# Minibinder design review: FMN-dependent NADH:quinone oxidoreductase

The target was an FMN-dependent NADH:quinone oxidoreductase from Gammaproteobacteria.

Target sequence: MKLLAIDSSILEDYSVSRQLMGQFLDHWQHVYPESEIIYRDLNVQMVNHLSSELIKAKQKSVEELSPALKSELELSEQLVVEFLSADEIIIAAPMYNFTIPTQLKSWIDRILVAGRTFKYTEQGAIGLAGDKKITIISTRGNHYSNDEVLKAYDFQENYLKTIFNFIGLTQINIIRAEGLHLSESMKIKAIAGAEQEINALFLKAA

Starting binder sequence: DLEDLLDDEDSEEGRRARRRFIRRSKRYLRRNRIRIADGIPDRAVLRFGRMILRQARRNGVDIEDFLA

Modelled complex:
């Protein structure tokens, strides 16, 4: 069994999403001690923005590629292969300005690839990512899920669900911690609630 | 405190502690079948090791025993 674990917070030591990732991985290792884990920290191992040169580079021979473009194509291939090879995926995604971190968006731009993770048909797009379970650790400063007005502003969870559904992932679990900036007591309660949800995921597996 | 030493980027003691911590974190990665993507850059190993250290502390595990 192989897990792909992705952190995307720009915060290092004070990130709730990173804290919850650590708890998830601790549980995972207890339940699946023989599994392989691929860990990718997008704030350290950054993925460059998609560019017109990178898109066009796929049409070129190896001799036409600068060393930099060759490295970018190799990274793109590596990202797609490691994503497709995983049986489960865990993504830690804090909300920044109503949406996902830019580093996570750059990663998404490399894994949504026609002919690899999806394909077009006359009936629309079909996902090719296979049967994978994905867990999203969703963290946010305000409350968005229990307020009808604020739900309309959640371009973080809705975007992630949309793109993963688009590539064929239907088993999407969301572990949410919200209200983190409203008060210390709300932060403590939100973290504790998310920790209980993580624990429940692994009790089901026992 | 180990994390205070890891944050001391300018002292020789802090640099020594960081190197040892990275080395032990790499051992932990190998033992637990964890592969850091795109090689093993020391900064990524350091950040991962600190995440695991903090989780061990929440579980009541002695830091030195955890990384030994």
């Amino acid at each position: 069994m192989k897990l792909l674990a992705i952190d995307s917070s720009i915060l290092e030591d004070y990130s709730v999403s990173r804290q919850l990732m650590g708890q998830f991985l601790d549980h995972w290792q207890h339940v699946y001690p023989e599994s392989e884990i691929i860990y990718r920290d997008l704030n350290v191992q950054m993925v460059n923005h998609l560019s017109s040169e990178l898109i066009k580079a796929k049409q070129k021979s190896v001799e036409e590629l600068s060393p930099a473009l060759k490295s970018e194509l190799e990274l793109s291939e590596q990202l797609v292969v490691e994503f497709l090879s995983a049986d489960e995926i865990i993504i830690a995604a804090p909300m920044y300005n109503f949406t996902i971190p830019t580093q996570l968006k750059s990663w998404i731009d490399r894994i949504l690839v026609a002919g690899r993770t999806f394909k077009y048909t006359e009936q629309g797009a079909i996902g090719l990512a296979g049967d994978k379970k994905i867990t999203i650790i969703s963290t946010r400063g305000n409350h968005y899920s229990n307020d009808e007005v604020l739900k309309a502003y959640d371009f973080q969870e809705n975007y992630l669900k949309t793109i993963f559904n688009f590539i064929g992932l239907t088993q999407i679990n969301i572990i949410r911690a919200e209200g983190l900036h409203l008060s210390e007591s709300m932060k403590i309660k939100a973290i504790a609630g998310a920790e209980q949800e993580i624990n429940a995921l692994f009790l089901k597996a026992a | 405190d180990l994390e205070d030493l890891l944050d001391d980027e300018d002292s020789e003691e802090g640099r020594r502690a960081r190197r040892r911590f990275i080395r032990r974190s790499k051992r932990y990665l190998r033992r637990n079948r964890i592969r850091i993507a795109d090689g093993i850059p020391d900064r990524a190993v350091l950040r991962f090791g600190r995440m695991i250290l903090r989780q061990a502390r929440r579980n009541g595990v002695d830091i030195e025993d955890f990384l030994a």

All structures and binding outcomes described here were predicted by computation, and none was measured in an assay.

## D38N and R43W

Binder loop residue Asp38 formed a salt bridge with target Arg40 and a hydrogen bond with Gln78. Arg43, in binder helix 3, paired with target Glu12 and lay against Val44. The two swaps were computed to be strongly unfavorable. The variant had no reliable docked position, possibly because two salt bridges were removed at once.

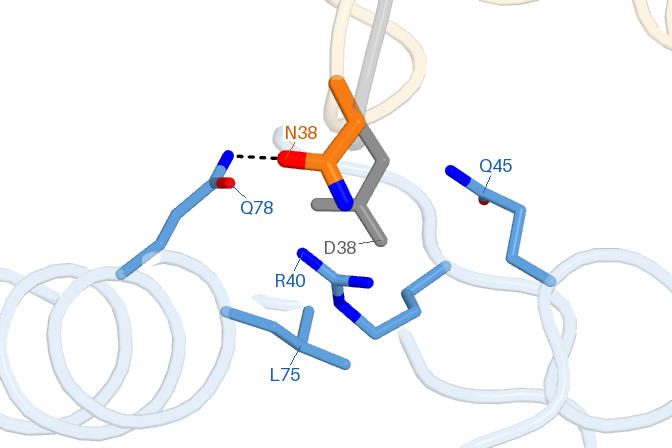
D38N is shown near target Arg40, Gln45 and Gln78, with the old side chain gray, the new one orange and target residues blue. These views use one predicted model apiece and draw its polar contacts as dashes; the text counts only contacts that most of the models share.

## A37D and R54Y

Ala37, in a binder loop, rested on target Arg40 and hydrogen-bonded through its backbone to Tyr39 and Gln45. Binder Arg54, in helix 3, made a salt bridge with target Asp13. This variant was computed to be unfavorable, and its placement was uncertain. Tyrosine could not replace the charge pair, and aspartate may have fitted poorly beside the paired backbones.

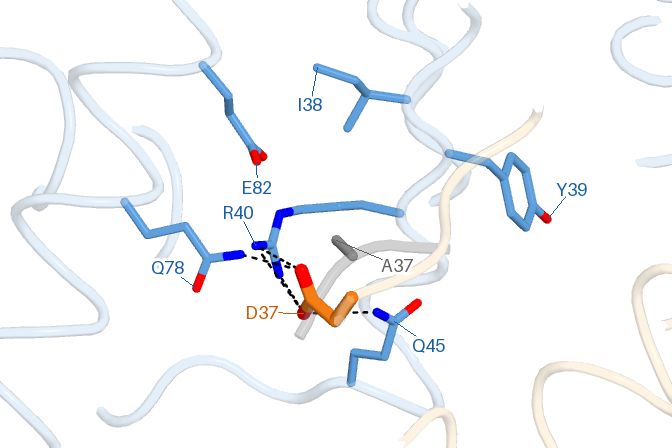
A37D is shown with target Ile38, Tyr39, Arg40 and Glu82.

## R58F and N59M

On binder helix 3, Arg58 lay against target Gln19, and Asn59 hydrogen-bonded to target Asp26. Making both hydrophobic was computed to be unfavorable. No dependable complex emerged, but side chains unable to hydrogen-bond probably suited this polar stretch of target helix poorly.

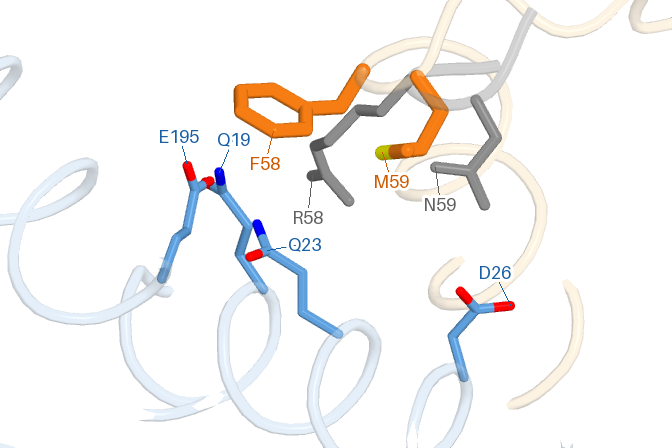
R58F and N59M appear with target Gln19, Gln23, Asp26 and Glu195.

## D38G and R47Q

Binder Asp38 engaged target Arg40 and Gln78. Arg47, in binder helix 3, touched target Val44 and formed salt bridges with Glu12 and Asp41, close to the like-charged Arg18. The swaps were computed to be favorable, and the variant became the parent sequence.

Gly38 only grazed the target, while Gln47 still lay against target Glu12 and Val44. Relief of repulsion from target Arg18 may have outweighed the lost salt bridges, or glycine may have relaxed the loop. Neither swap was tested alone.

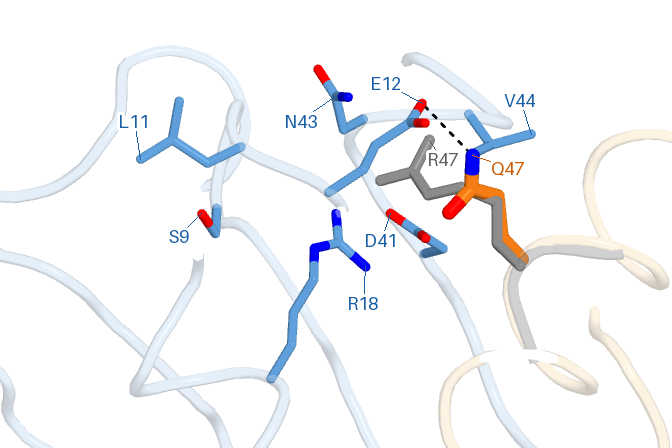
R47Q is shown among target Glu12, Arg18, Asp41 and Val44.

## I36W and P41T

Ile36, on the binder strand, brushed target Tyr39 and Gln45, and binder loop residue Pro41 rested on that same glutamine. Against the new parent sequence, the pair was computed to be unfavorable.

Trp36 reached target Tyr39 and Asp41, while Thr41 made little contact. Although hydrogen bonds appeared elsewhere, binder Ala37 lost its bond to target Gln45, and binder Met51 lost contact with target Met21. The bulky ring or the loss of proline's rigidity may have shifted the binder.

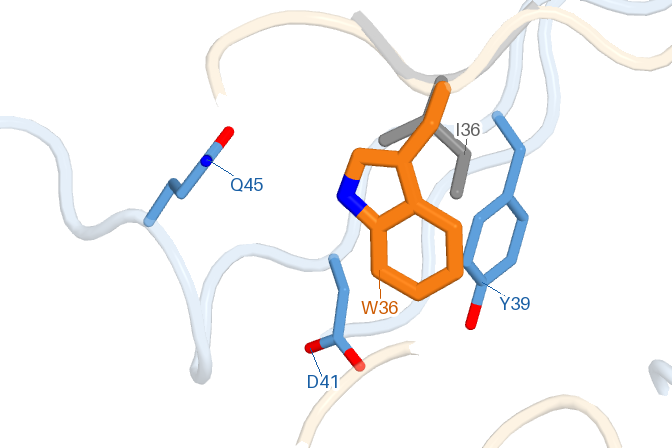
I36W appears beside target Tyr39, Asp41 and Gln45.

## M51H and R58Y

In binder helix 3, Met51 sat against target Met21, Gly22 and Tyr39, while Arg58 touched target Gln19. The result was computed to be strongly unfavorable, with no trustworthy binding geometry. A rigid, polar histidine was probably a poor substitute for methionine on this largely nonpolar patch, though Tyr58 may have contributed.

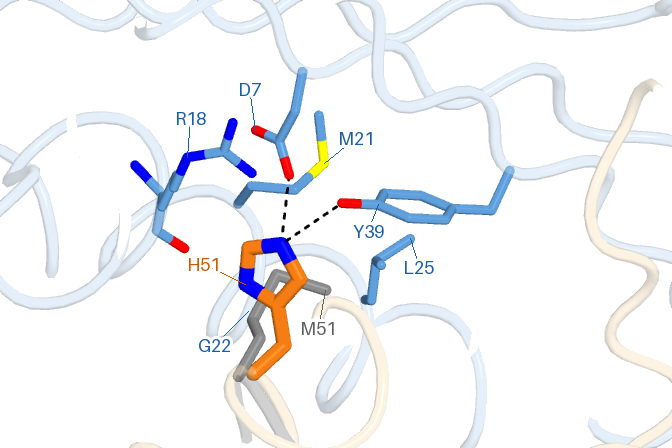
M51H is shown with target Met21, Gly22, Leu25 and Tyr39.

## Q55T and L67F

Gln55, in binder helix 3, covered target Gly22, Gln23 and Asp26 and hydrogen-bonded to the Gln23 backbone. Leu67, in binder helix 4, had no persistent target contact. Together the swaps were computed to be strongly favorable, and both were carried forward.

Thr55 covered the same residues, and Phe67 stayed off the interface. Binder Asn59 gained a hydrogen bond to target Gln23, while binder Pro41 and Arg58 lost contact with target Gln45 and Gln19, respectively. The shorter threonine may have fitted better over the target glycine, although phenylalanine could also have helped the binder's own fold.

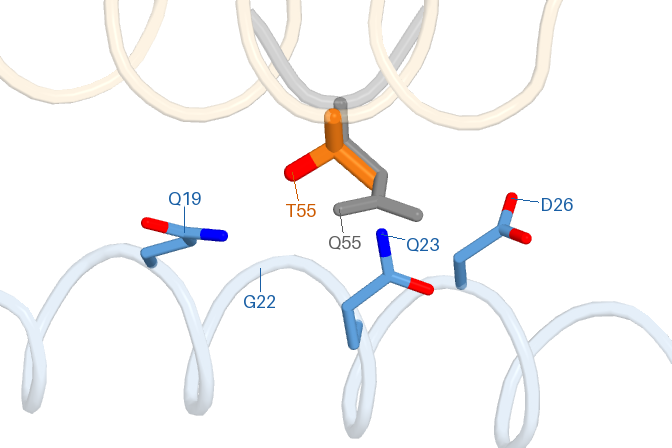
Q55T is shown facing target Gly22, Gln23 and Asp26.

## Y28N and R35Y

Tyr28, in binder helix 2, hydrogen-bonded to target Gln29, and binder strand residue Arg35 paired its backbone with target Ile37 and Tyr39. This combination was computed to be unfavorable. Tyr35 kept the pairing and touched target Glu36, but Asn28 made no lasting contact, suggesting that it was too short to reach target Gln29.

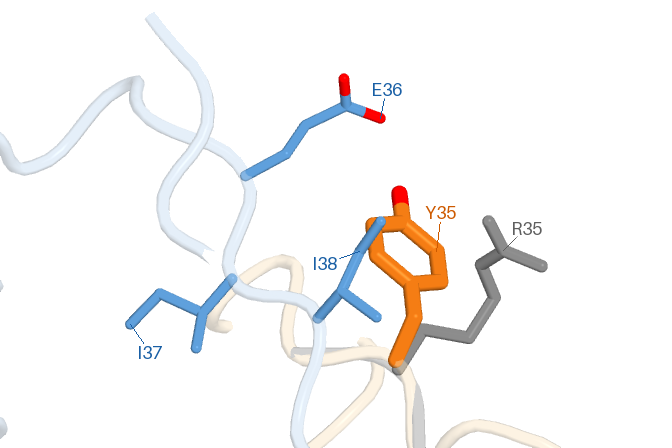
R35Y appears alongside target Glu36, Ile37 and Ile38.

## I34N and G38Q

Binder strand residue Ile34 leaned on target Ile37, while binder Gly38 skimmed target Arg40, Gln45 and Gln78. Replacing both was computed to be strongly unfavorable, and the variant could not be placed reliably. Asparagine may have removed hydrophobic support for the strand, and glutamine may have restricted the loop.

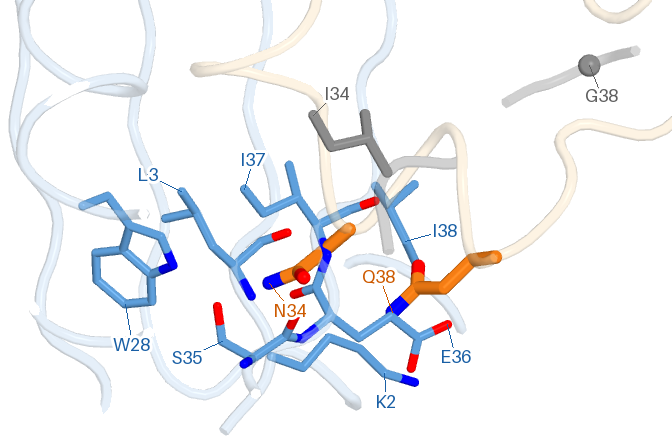
G38Q and I34N are overlaid on the parent's pose, near target Ser35, Glu36, Ile37 and Ile38.

## R35V and R54K

Binder Arg35 made backbone hydrogen bonds with target Ile37 and Tyr39, and binder Arg54 paired with target Asp13. The swaps were computed to be roughly neutral and were not kept. Val35 preserved the backbone bonds, and Lys54 touched target Asp13 without a salt bridge. Valine's preference for strands and lysine's positive charge may explain the tolerance.

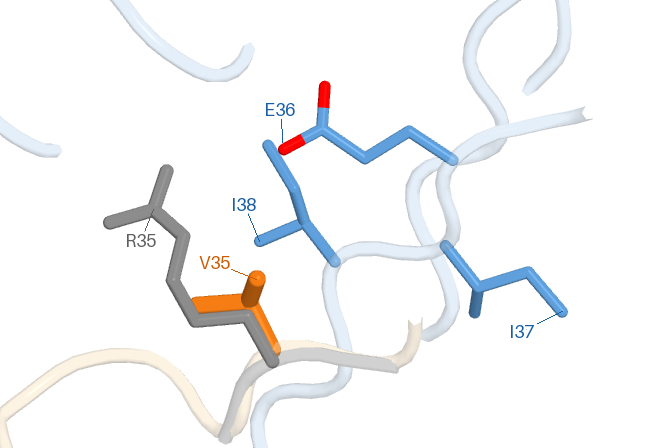
R35V is shown with target Glu36, Ile37 and Ile38.

## A37Y and R58N

Binder Ala37 contacted target Tyr39, Arg40 and Gln45, and binder Arg58 by now formed a salt bridge with target Glu195. The variant was computed to be strongly unfavorable.

Tyr37 reached target Ile38, Gln78 and Glu82 but lost the backbone bond to target Tyr39, while Asn58 gave up the salt bridge. The large ring probably displaced the end of the binder strand, and the added contacts did not make up for the losses.

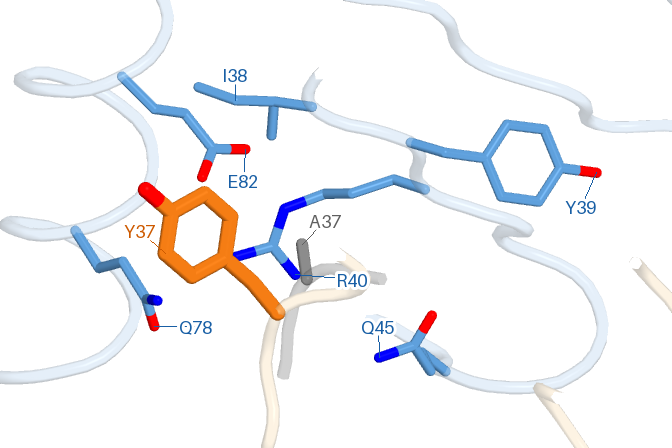
A37Y appears among target Ile38, Tyr39, Gln78 and Glu82.

## D65E and F66K

In binder helix 4, Asp65 had no stable target contact and Phe66 only brushed target Asp26. These swaps were computed to be favorable and entered the parent sequence.

Lys66 formed a salt bridge with target Asp26, Glu65 remained off the interface, and binder Pro41 regained contact with target Gln45. Replacing a nonpolar ring with a positive charge beside a carboxylate was the likeliest benefit, although F66K was not tested separately.

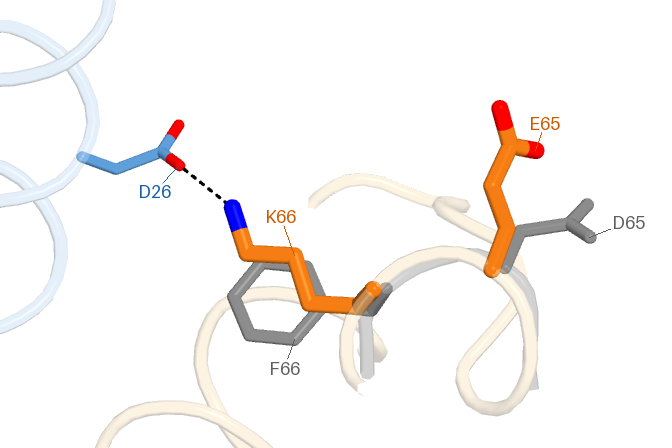
F66K and D65E are shown with target Asp26.

## A44S and T55R

On binder helix 3, Ala44 lightly touched target Val44, and Thr55 covered target Gly22, Gln23 and Asp26. The outcome was computed to be strongly unfavorable.

Ser44 hydrogen-bonded to target Gln45, and Arg55 made a salt bridge with target Asp26. However, binder Gly38 and Pro41 lost their contacts with target Gln45. Serine may have competed with the loop for that glutamine, and arginine may have been too large for the space between the helices.

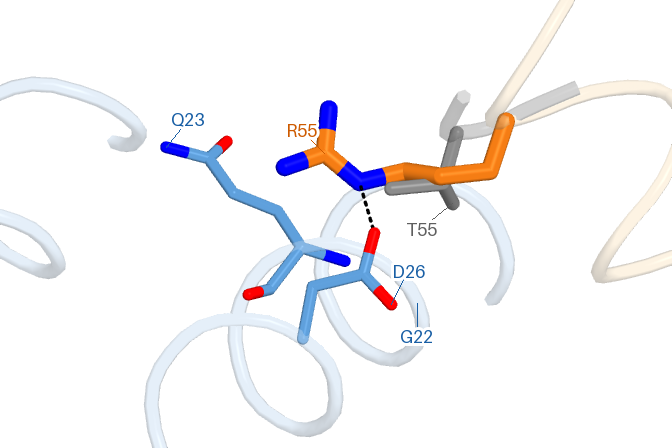
T55R appears opposite target Gly22, Gln23 and Asp26.

## R58H and N59E

Binder Arg58 paired with target Glu195, while binder Asn59 hydrogen-bonded to target Gln23 and Asp26. Swapping them was computed to be unfavorable. His58 hydrogen-bonded to target Gln23 and Glu195 without a salt bridge, and Glu59 put a negative charge beside target Asp26. Both changes probably worsened the charge match with this acidic surface.

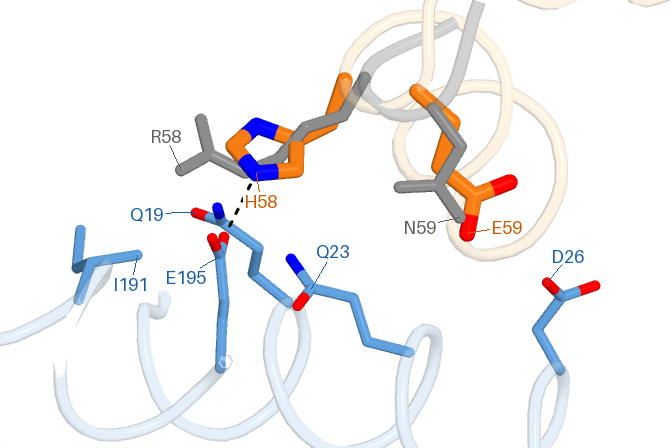
R58H and N59E are shown near target Gln23, Asp26 and Glu195.

## R33G and M51Y

Binder loop residue Arg33 lay along target Glu34 and Ser35 and hydrogen-bonded to the backbones of Glu34 and Ile37. Binder Met51 rested on target Met21, Gly22 and Tyr39. This pair was computed to be strongly unfavorable and yielded no credible docked structure. Glycine may have loosened the entry to the strand, and tyrosine may have overfilled methionine's site.

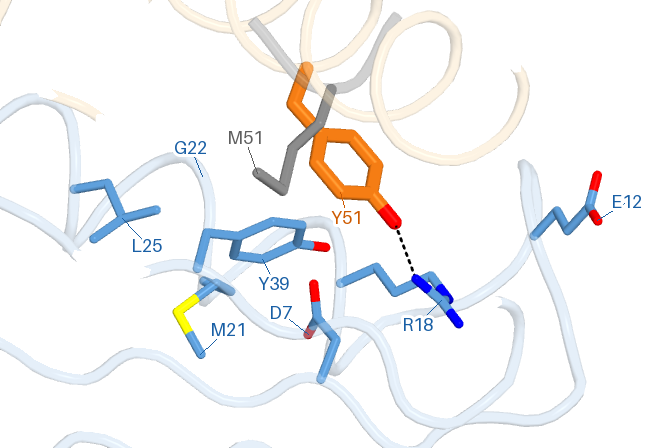
M51Y is shown among target Arg18, Met21, Gly22, Leu25 and Tyr39.

## R35G and R54Q

Besides pairing its backbone with the target strand, binder Arg35 touched target Ile38. Binder Arg54 formed a salt bridge with target Asp13 and a hydrogen bond to the Glu12 backbone. The swaps were computed to be strongly unfavorable.

Gly35 kept the pairing, but Gln54 scarcely reached target Asp13, which paired with binder Arg50 instead. Since valine and lysine had been tolerated at these positions, the likely costs were a more flexible strand, the lost charge at position 54, or both.

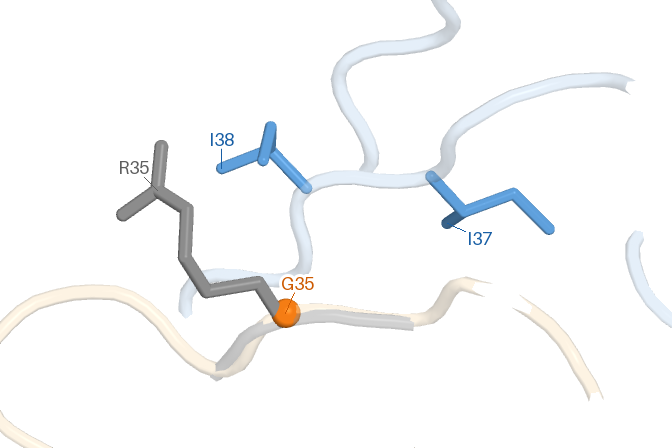
R35G appears beside target Ile37 and Ile38.

## The final design: D38G, R47Q, Q55T, D65E, F66K and L67F

Best sequence overall: DLEDLLDDEDSEEGRRARRRFIRRSKRYLRRNRIRIAGGIPDRAVLQFGRMILRTARRNGVDIEEKFA

Relative to the starting binder, these swaps together were computed to be strongly favorable, and the interface was predicted with confidence.

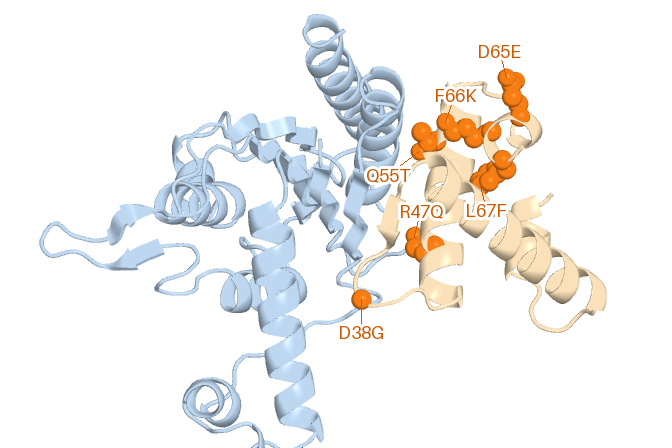
The final complex is shown with the target pale blue, the binder pale orange and side chains that differ from the start as orange spheres.

## What the predictions favored

The predictions favored a binder that paired the backbone of residues 33 to 37 with target Ile37 and Tyr39 and laid a helix over the neighboring surface. The preferred binder segment had Arg33, hydrophobic Ile34, a strand-compatible arginine or valine at 35 and a small Ala37. Binder Gly38, Gly39 and Pro41 then gathered around target Gln45, while binder Tyr28 reached target Gln29.

On binder helix 3, nonpolar Phe48 and Met51 covered target Met21, Leu25 and Tyr39, with compact Thr55 over target Gly22 and neutral Gln47 where arginine had approached target Arg18. Around this core, positively charged binder Arg43, Arg54, Arg58 and Lys66 met target Glu12, Asp13, Glu195 and Asp26, respectively. The neutral amide of binder Asn59 linked target Gln23 and Asp26.

Because every variant carried two swaps, preferences at single positions remained inferences. The predictions disfavored binders with glycine at 33 or 35, a polar residue at 34, larger side chains at 36 or 37, rings at 51, arginine at 55 or an acid at 59, and those lacking the positive charge at 43, 54 or 58. Preserving the backbone pairing and the loop's hold on target Gln45 appeared to matter more than adding side-chain contacts.